The starting design is a 77-residue minibinder that lies against its target, a bacterial haloacid dehalogenase, through its second and third helices and a short C-terminal tail. The sequence shown for the target may be one domain of the full protein. Every structure and every verdict below comes from computation, not from a binding measurement.

Target sequence: MATALLPDKLDPQRLAFDIDGVVADIMTTFIDLARERYKLHHLRYEDIVDFDLARCLQMDEAVIWEILELLLNRPDELAIALMPHAAPVLTRLAKENPLLFVTARDRAEPIFNWLIKNLPEASPTAIRVIATGDPDLKLDYLQTHKIAYFVEDRLETCFQLAHHGIQPLVFDQPWNRRRHHSFPVIYSWRDLDRILF
Starting binder sequence: MTEEDLEALIKQSKKFLKQDPENKEEVFRELKRLEELFEEVKRKGLGKDSPLSKEAEAALEKLRKKFDKLRFKEYGF

The predicted pose of the binder on its target:
Amino acid sequence: MATALLPDKLDPQRLAFDIDGVVADIMTTFIDLARERYKLHHLRYEDIVDFDLARCLQMDEAVIWEILELLLNRPDELAIALMPHAAPVLTRLAKENPLLFVTARDRAEPIFNWLIKNLPEASPTAIRVIATGDPDLKLDYLQTHKIAYFVEDRLETCFQLAHHGIQPLVFDQPWNRRRHHSFPVIYSWRDLDRILF
Amino acid sequence: MTEEDLEALIKQSKKFLKQDPENKEEVFRELKRLEELFEEVKRKGLGKDSPLSKEAEAALEKLRKKFDKLRFKEYGF
Repeated sequence: MATALLPDKLDPQRLAFDIDGVVADIMTTFIDLARERYKLHHLRYEDIVDFDLARCLQMDEAVIWEILELLLNRPDELAIALMPHAAPVLTRLAKENPLLFVTARDRAEPIFNWLIKNLPEASPTAIRVIATGDPDLKLDYLQTHKIAYFVEDRLETCFQLAHHGIQPLVFDQPWNRRRHHSFPVIYSWRDLDRILF
Repeated sequence: MTEEDLEALIKQSKKFLKQDPENKEEVFRELKRLEELFEEVKRKGLGKDSPLSKEAEAALEKLRKKFDKLRFKEYGF
């Protein structure tokens, strides 16, 4: 079955975004920390083909957990980069529309602080983060906010959303390429640039 | 609610954690309950650097670490 085409244009008021793996390049920071602090110089971003890192990375699971804990709990204290081209797109969107981010993180404040630090030209009042604590709970918040399109890297969440009438836009990552789906794919923020403006 | 209510909830949270809970949703509920009460007591004048605030923050940190570990086991990062 062919992957669905991206829409020519979409209404930004009906669009929301995940953060990790869509806006925040957390797995580059994961690799950098593994290399710098644990001398794991052979790990590559392309090796991250599963959300369960222990199943795809040859490294001690305890080390995986130590690095993930930093990324989950102290994102604003790390040098986590935005995904390429995300800043100009989000900044331009924020001038005309509130930005809604819906994340499975358990609290919004640390990742909100990271967002405002990394989007200095966007008004903080234009940025809203909902932290659900569970990816399965994103649906309820998206429905309440009348969201029609959600940019997400986790295919299980995409299948759930599609079942309930929200169009997932899969943000292409190595960890979502091995499972078959027919959803539209965002290969970069330049794709989002085209369909928003 | 009061500082005494916060002290009691912190003690309850520590007792809960000592039981090594394995239910992600139960840990999340405890985390949010303590978070909400702590925020309320702070709005009523509890100082950010007080011993009670530091104790609440330590309990919250332990609940978050437990929640994150259970969540990671269930669906990865």

On helix 2 of the binder, K24 forms a salt bridge with target D134, F28 rests on D106 and G133, L31 covers D106, and the K32 side chain hydrogen-bonds to the D106 backbone. On helix 3, R64 pairs with D106, K65 lies over E69, and K69 sits against W65. D68 touches W65 and L72, hydrogen-bonds to N73, and has the like charge of D106 nearby. Further along, the R71 side chain reaches the backbone of A104, F72 meets I64 and L68, and Y75 leans on P135 and R154. The tail residue F77 fills a greasy pocket formed by I26, M27, I48, F51, L53, L68 and W175, and its backbone hydrogen-bonds with that of F51.

The first variant carries F67H, on helix 3, and its predicted binding to the target parallels that of the incumbent. F67 lies against target D106 and G133; H67 instead hydrogen-bonds to D106. R71 gains a hydrogen bond to the G133 backbone, while K24 loses its salt bridge with D134 and K32 its bond to the D106 backbone. The new polar contacts probably offset the lost ones. The starting design remains the incumbent.

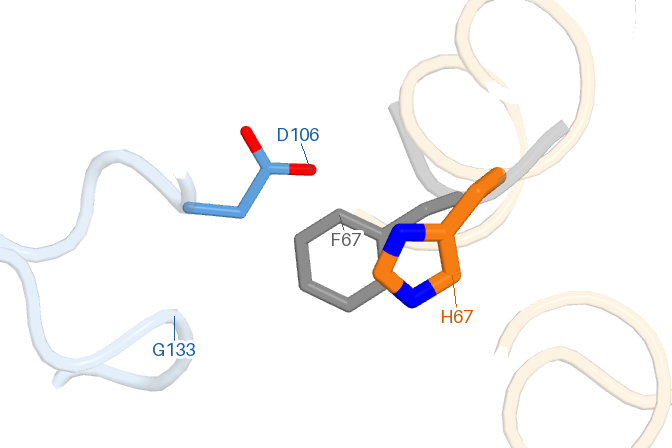
Close-up of F67H, with the old side chain in gray, the new one in orange and target residues D106 and G133 in blue. Dashes in these pictures mark polar contacts in a single prediction; some don't hold up in repeat predictions, and the text doesn't count them.

The next variant pairs L31H on helix 2 with G76V in the tail, and under these edits predicted affinity for the target goes down. In the incumbent, L31 covers target D106 and G76 only grazes F51. The model gives no reliable placement for either new side chain, so the contacts can't say which edit does the harm. One possibility is that the bulkier valine disturbs the tail next to F77. Neither edit is kept.

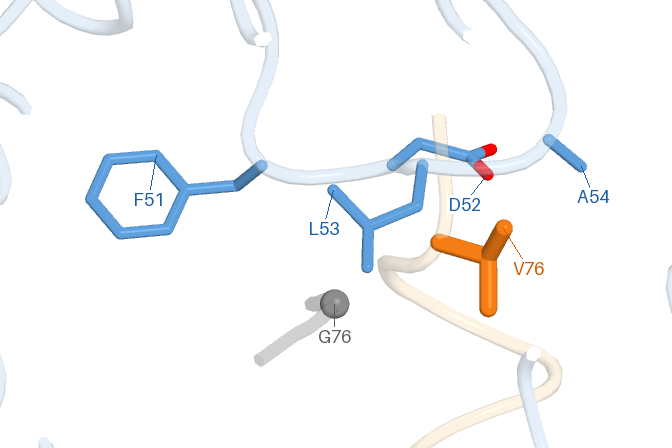
Close-up of G76V, laid onto the earlier design's pose, near target residues F51, D52, L53 and A54.

R71W and F72L come together on helix 3, and following them, predicted binding is reduced. R71 has been hydrogen-bonding to the A104 backbone, and F72 has been sitting on target I64 and L68. Neither replacement is placed with confidence. Tryptophan is a poor stand-in for arginine's long, charged, hydrogen-bonding chain, which may contribute, but the pair can't be separated. The incumbent is unchanged.

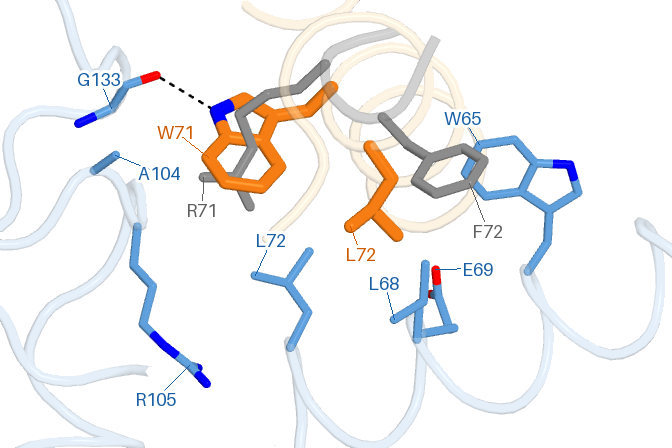
Close-up of R71W and F72L with target residues W65, L68, E69, L72, A104, R105 and G133.

What is modeled next is D68T, a single edit on helix 3, and it appears to enhance binding to the target. D68 touches target W65 and L72 and hydrogen-bonds to N73, but its negative charge also sits near that of D106. T68 gives up those contacts in this model and rests on E69. The likely gain is the removal of a negative charge from an acidic neighborhood, since threonine is small, polar and neutral. D68T is carried forward, and the design bearing it becomes the incumbent.

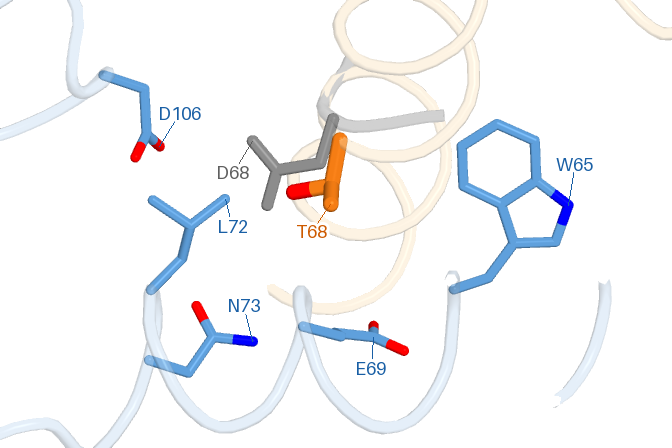
Close-up of D68T with target residues W65, E69, L72, N73 and D106.

F67H returns, now alongside Y75D near the end of helix 3, and the pair improves predicted binding. H67 sits on target G133 and hydrogen-bonds to its backbone, where F67 covered D106 and G133. Y75 hydrogen-bonds to D134 and leans on D134, P135 and R154; D75 keeps only P135 and brings a like charge close to D134. That makes the gain hard to read from the contacts. F67H alone was neutral in the original design, but Y75D is never tried alone, so the credit stays shared. Both edits join D68T in the new incumbent.

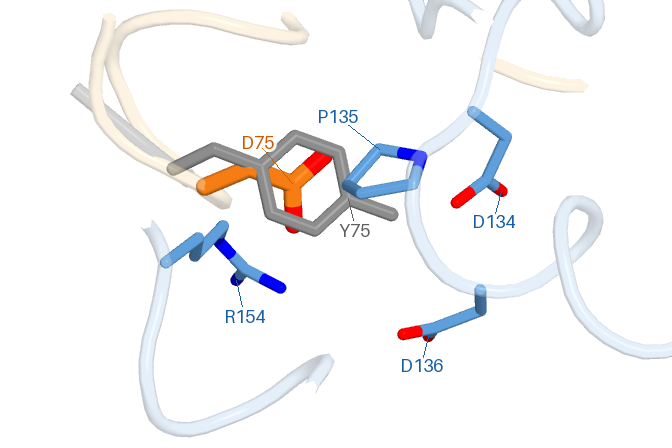
Close-up of Y75D with target residues D134, P135, D136 and R154.

Computed K24Q, on helix 2, against the incumbent: the predicted outcome is negative for binding. K24 forms a salt bridge with target D134, whereas Q24 makes only slight contact with G133 and D134. Glutamine is polar but uncharged, so the loss of that charge pairing is the probable cause. K24 stays.

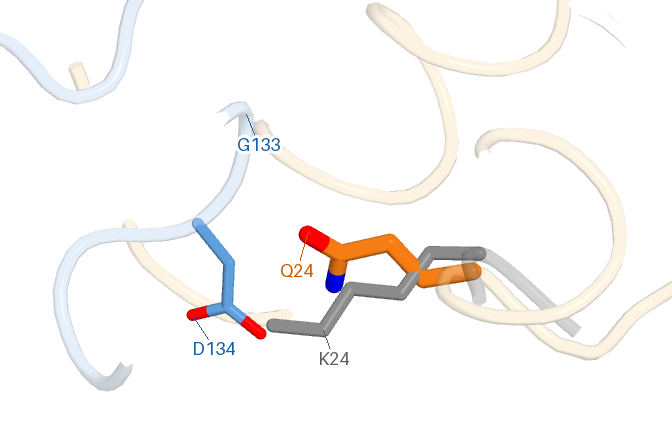
Close-up of K24Q with target residues G133 and D134.

The K69W variant, edited on helix 3, has predicted binding that parallels the incumbent's. Both K69 and W69 lie against target W65, and in the variant the binder's K73 also picks up a salt bridge with target E61. An aromatic ring seems able to replace lysine's long chain against W65, without adding a clear benefit. The edit is not carried forward.

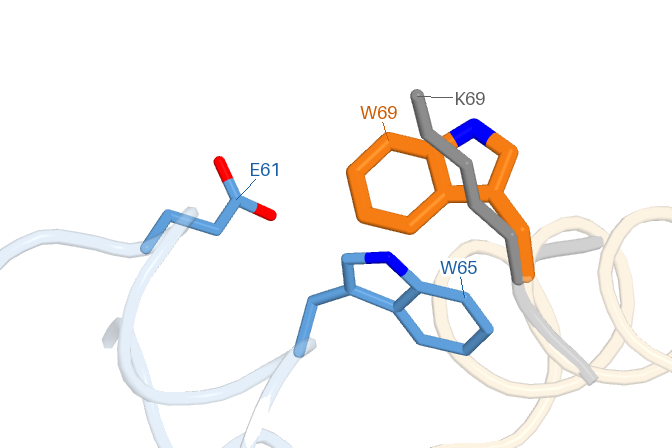
Close-up of K69W with target residues E61 and W65.

K65P and K69R are introduced together on helix 3, and under them predicted affinity goes down. K65 rests on target W65 and E69, but P65 only brushes E69. R69 still covers W65, much as K69 does. Elsewhere, F28 loses D106 and T68 loses W65, although H67 gains a hydrogen bond to D106. Proline tends to disrupt helices and carries no positive charge to set beside E69, so it is the likelier culprit, though the pair isn't split. The incumbent stands.

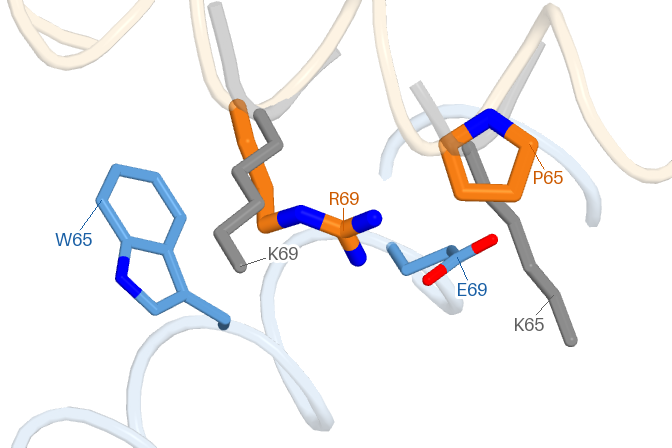
Close-up of K65P and K69R with target residues W65 and E69.

R71Q and F72I revisit two neighboring positions on helix 3, and following them, predicted binding is strongly enhanced. The Q71 side chain keeps the hydrogen bond to the A104 backbone that R71 made. I72 covers target W65, L68 and L72, where F72 met I64 and L68, and F77 now also reaches I26. A plausible reading is that glutamine keeps the useful polar contact while isoleucine, compact and greasy, suits the hydrophobic patch. Which edit matters more is unknown. Both are carried forward, joining F67H, D68T and Y75D.

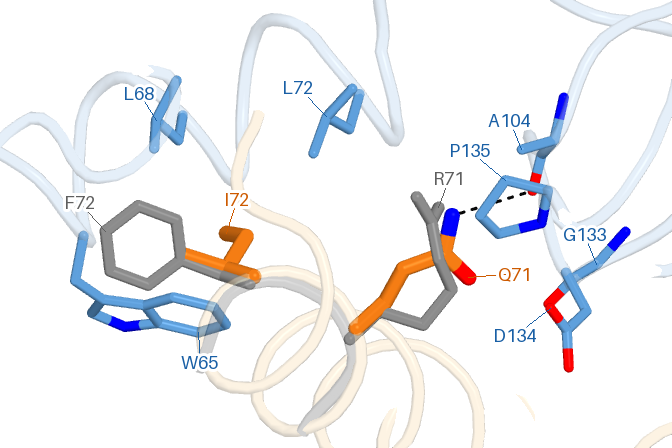
Close-up of R71Q and F72I with target residues W65, L68, L72, A104, G133, D134 and P135.

What is modeled next is D75E on helix 3 with F77L in the tail, and the pair appears to impair binding to the target by a wide margin. In the incumbent, D75 forms a salt bridge with target R154 and touches P135, despite the nearby charge of D134. F77 fills its pocket from I26 to W175. Neither new side chain has a trustworthy position. Leucine is greasy but lacks the aromatic ring, so a poorer fit in the pocket may explain much of the drop; the part played by D75E can't be isolated. Both edits are dropped.

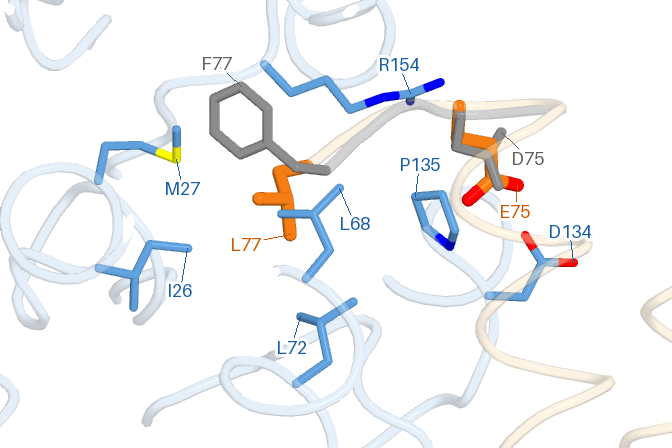
Close-up of D75E and F77L with target residues I26, M27, L68, L72, D134, P135 and R154.

K24R on helix 2 and G76Y in the tail weaken predicted binding, again by a wide margin. R24 keeps its positive charge but exchanges the salt bridge with target D134 for a hydrogen bond to the G133 backbone. Y76 gains F51, L53 and L68, plus a backbone hydrogen bond with L53. Meanwhile, binder E61 loses its salt bridge with target R74, K65 loses E69, and T68 loses W65. These losses point the right way, but with so many contacts gained, they don't account for the size of the drop. The incumbent holds.

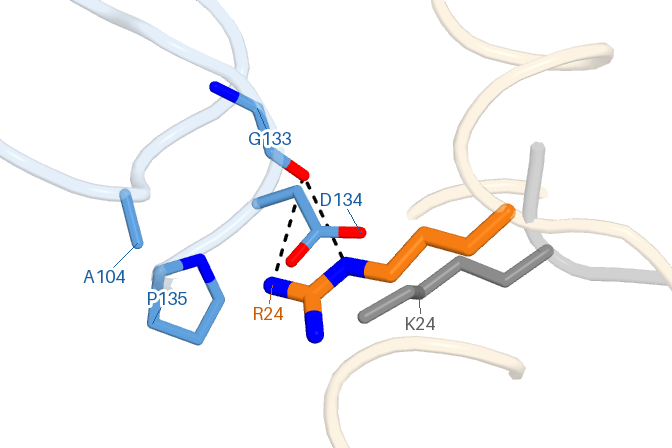
Close-up of K24R with target residues A104, G133, D134 and P135.

Computed L70I, on helix 3, against the incumbent: the predicted outcome is flat for binding. Neither L70 nor I70 has a steady contact with the target. The two are similar in size and greasiness, so little change is unsurprising. The edit is not adopted.

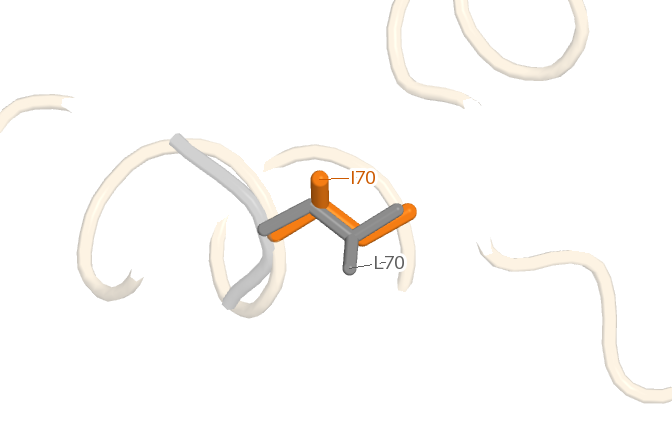
Close-up of L70I, where no target residue is close enough to be drawn.

The E22Q variant, edited in the loop before helix 2, has predicted binding that parallels the incumbent's. Neither side chain steadily touches the target, so removing this negative charge probably matters little there. E22 stays.

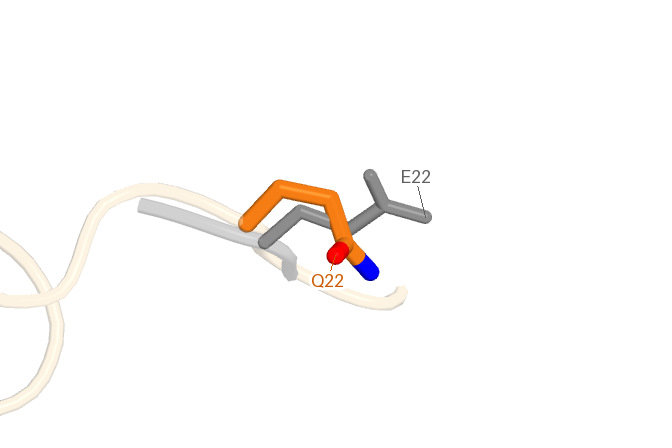
Close-up of E22Q, where no target residue is close enough to be drawn.

L31F on helix 2 is combined with F77V in the tail, and under these edits predicted affinity goes down by a large amount. L31 covers target D106, and F77 occupies the pocket lined by I26, M27, F51, L53, L68 and W175. The model places neither replacement reliably. Valine is much smaller than phenylalanine and probably leaves that pocket underfilled, though L31F may also contribute. The incumbent is unchanged.

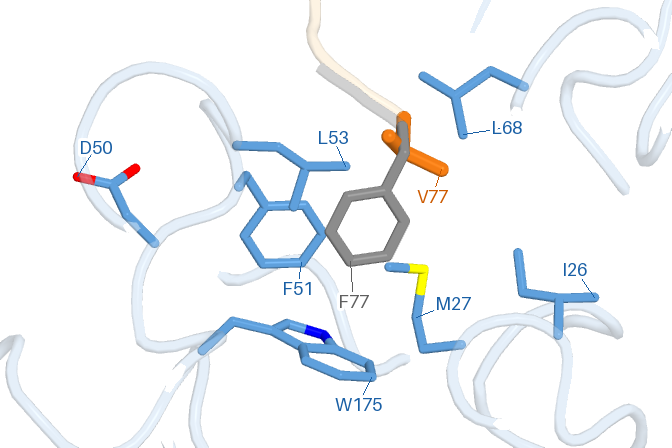
Close-up of F77V with target residues I26, M27, D50, F51, L53, L68 and W175.

Following E30Q on helix 2 and G47P in the loop between helices 2 and 3, predicted binding is unaltered. Neither position steadily contacts the target before or after, which fits the flat result. Neither edit is kept.

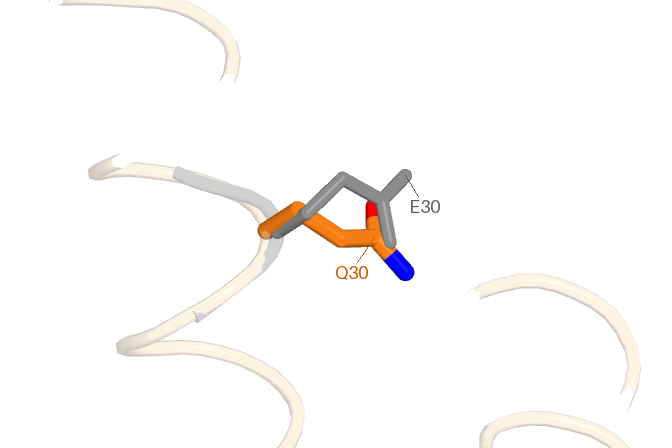
Close-up of E30Q, where no target residue is close enough to be drawn.

What is modeled here is E22Q with G47P, and the pair appears to leave binding to the target unaffected. Both loop positions remain free of steady target contacts, so there is little at the interface for them to alter. The incumbent keeps E22 and G47.

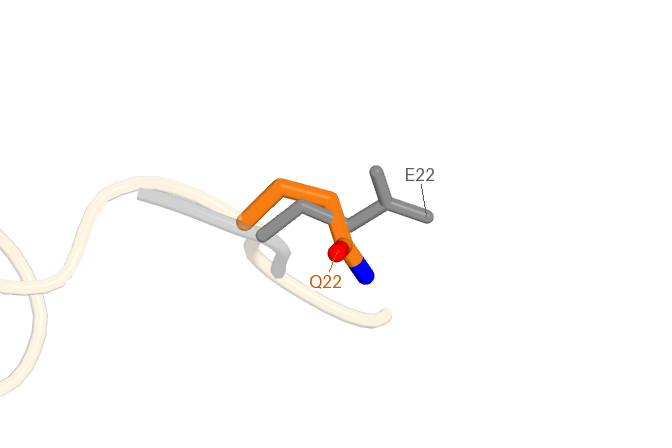
Close-up of E22Q, where no target residue is close enough to be drawn.

The overall best is therefore the design carrying F67H, D68T, R71Q, F72I and Y75D, which is predicted to bind far better than the starting design.

Final binder sequence: MTEEDLEALIKQSKKFLKQDPENKEEVFRELKRLEELFEEVKRKGLGKDSPLSKEAEAALEKLRKKHTKLQIKEDGF

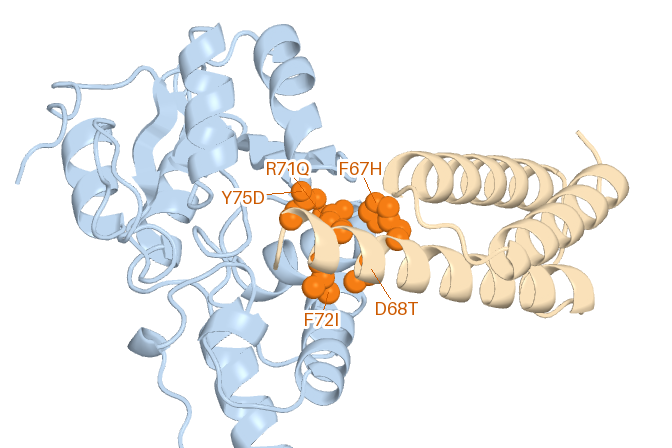
The whole final complex, with the target in pale blue, the binder in pale orange and the side chains that differ from the start as orange spheres.

The predictions favor a binder that meets this target in two ways. The greasy side, around I26, F51, L53, L68 and W175, wants an aromatic anchor: F77 fills it, and both variants that shrink F77 fall far behind, though each carries a second edit. Beside it, I72 suits W65, L68 and L72, at least when paired with Q71, whose side chain holds the A104 backbone.

The acidic side, around D106 and D134, favors a positive charge at position 24. Lysine is the safest choice, since glutamine alone does worse and arginine fails in company with G76Y. Position 68 favors small, neutral threonine over aspartate. H67 and D75 work together in the best design, but their separate contributions remain unsettled.

Position 69 tolerates lysine or tryptophan against W65. The predictions advise against proline at 65, substitutions at L31 and bulk at G76, with the caution that each was tested only alongside another edit. Changes at positions 22, 30, 47 and 70, away from the target, offer no predicted gain.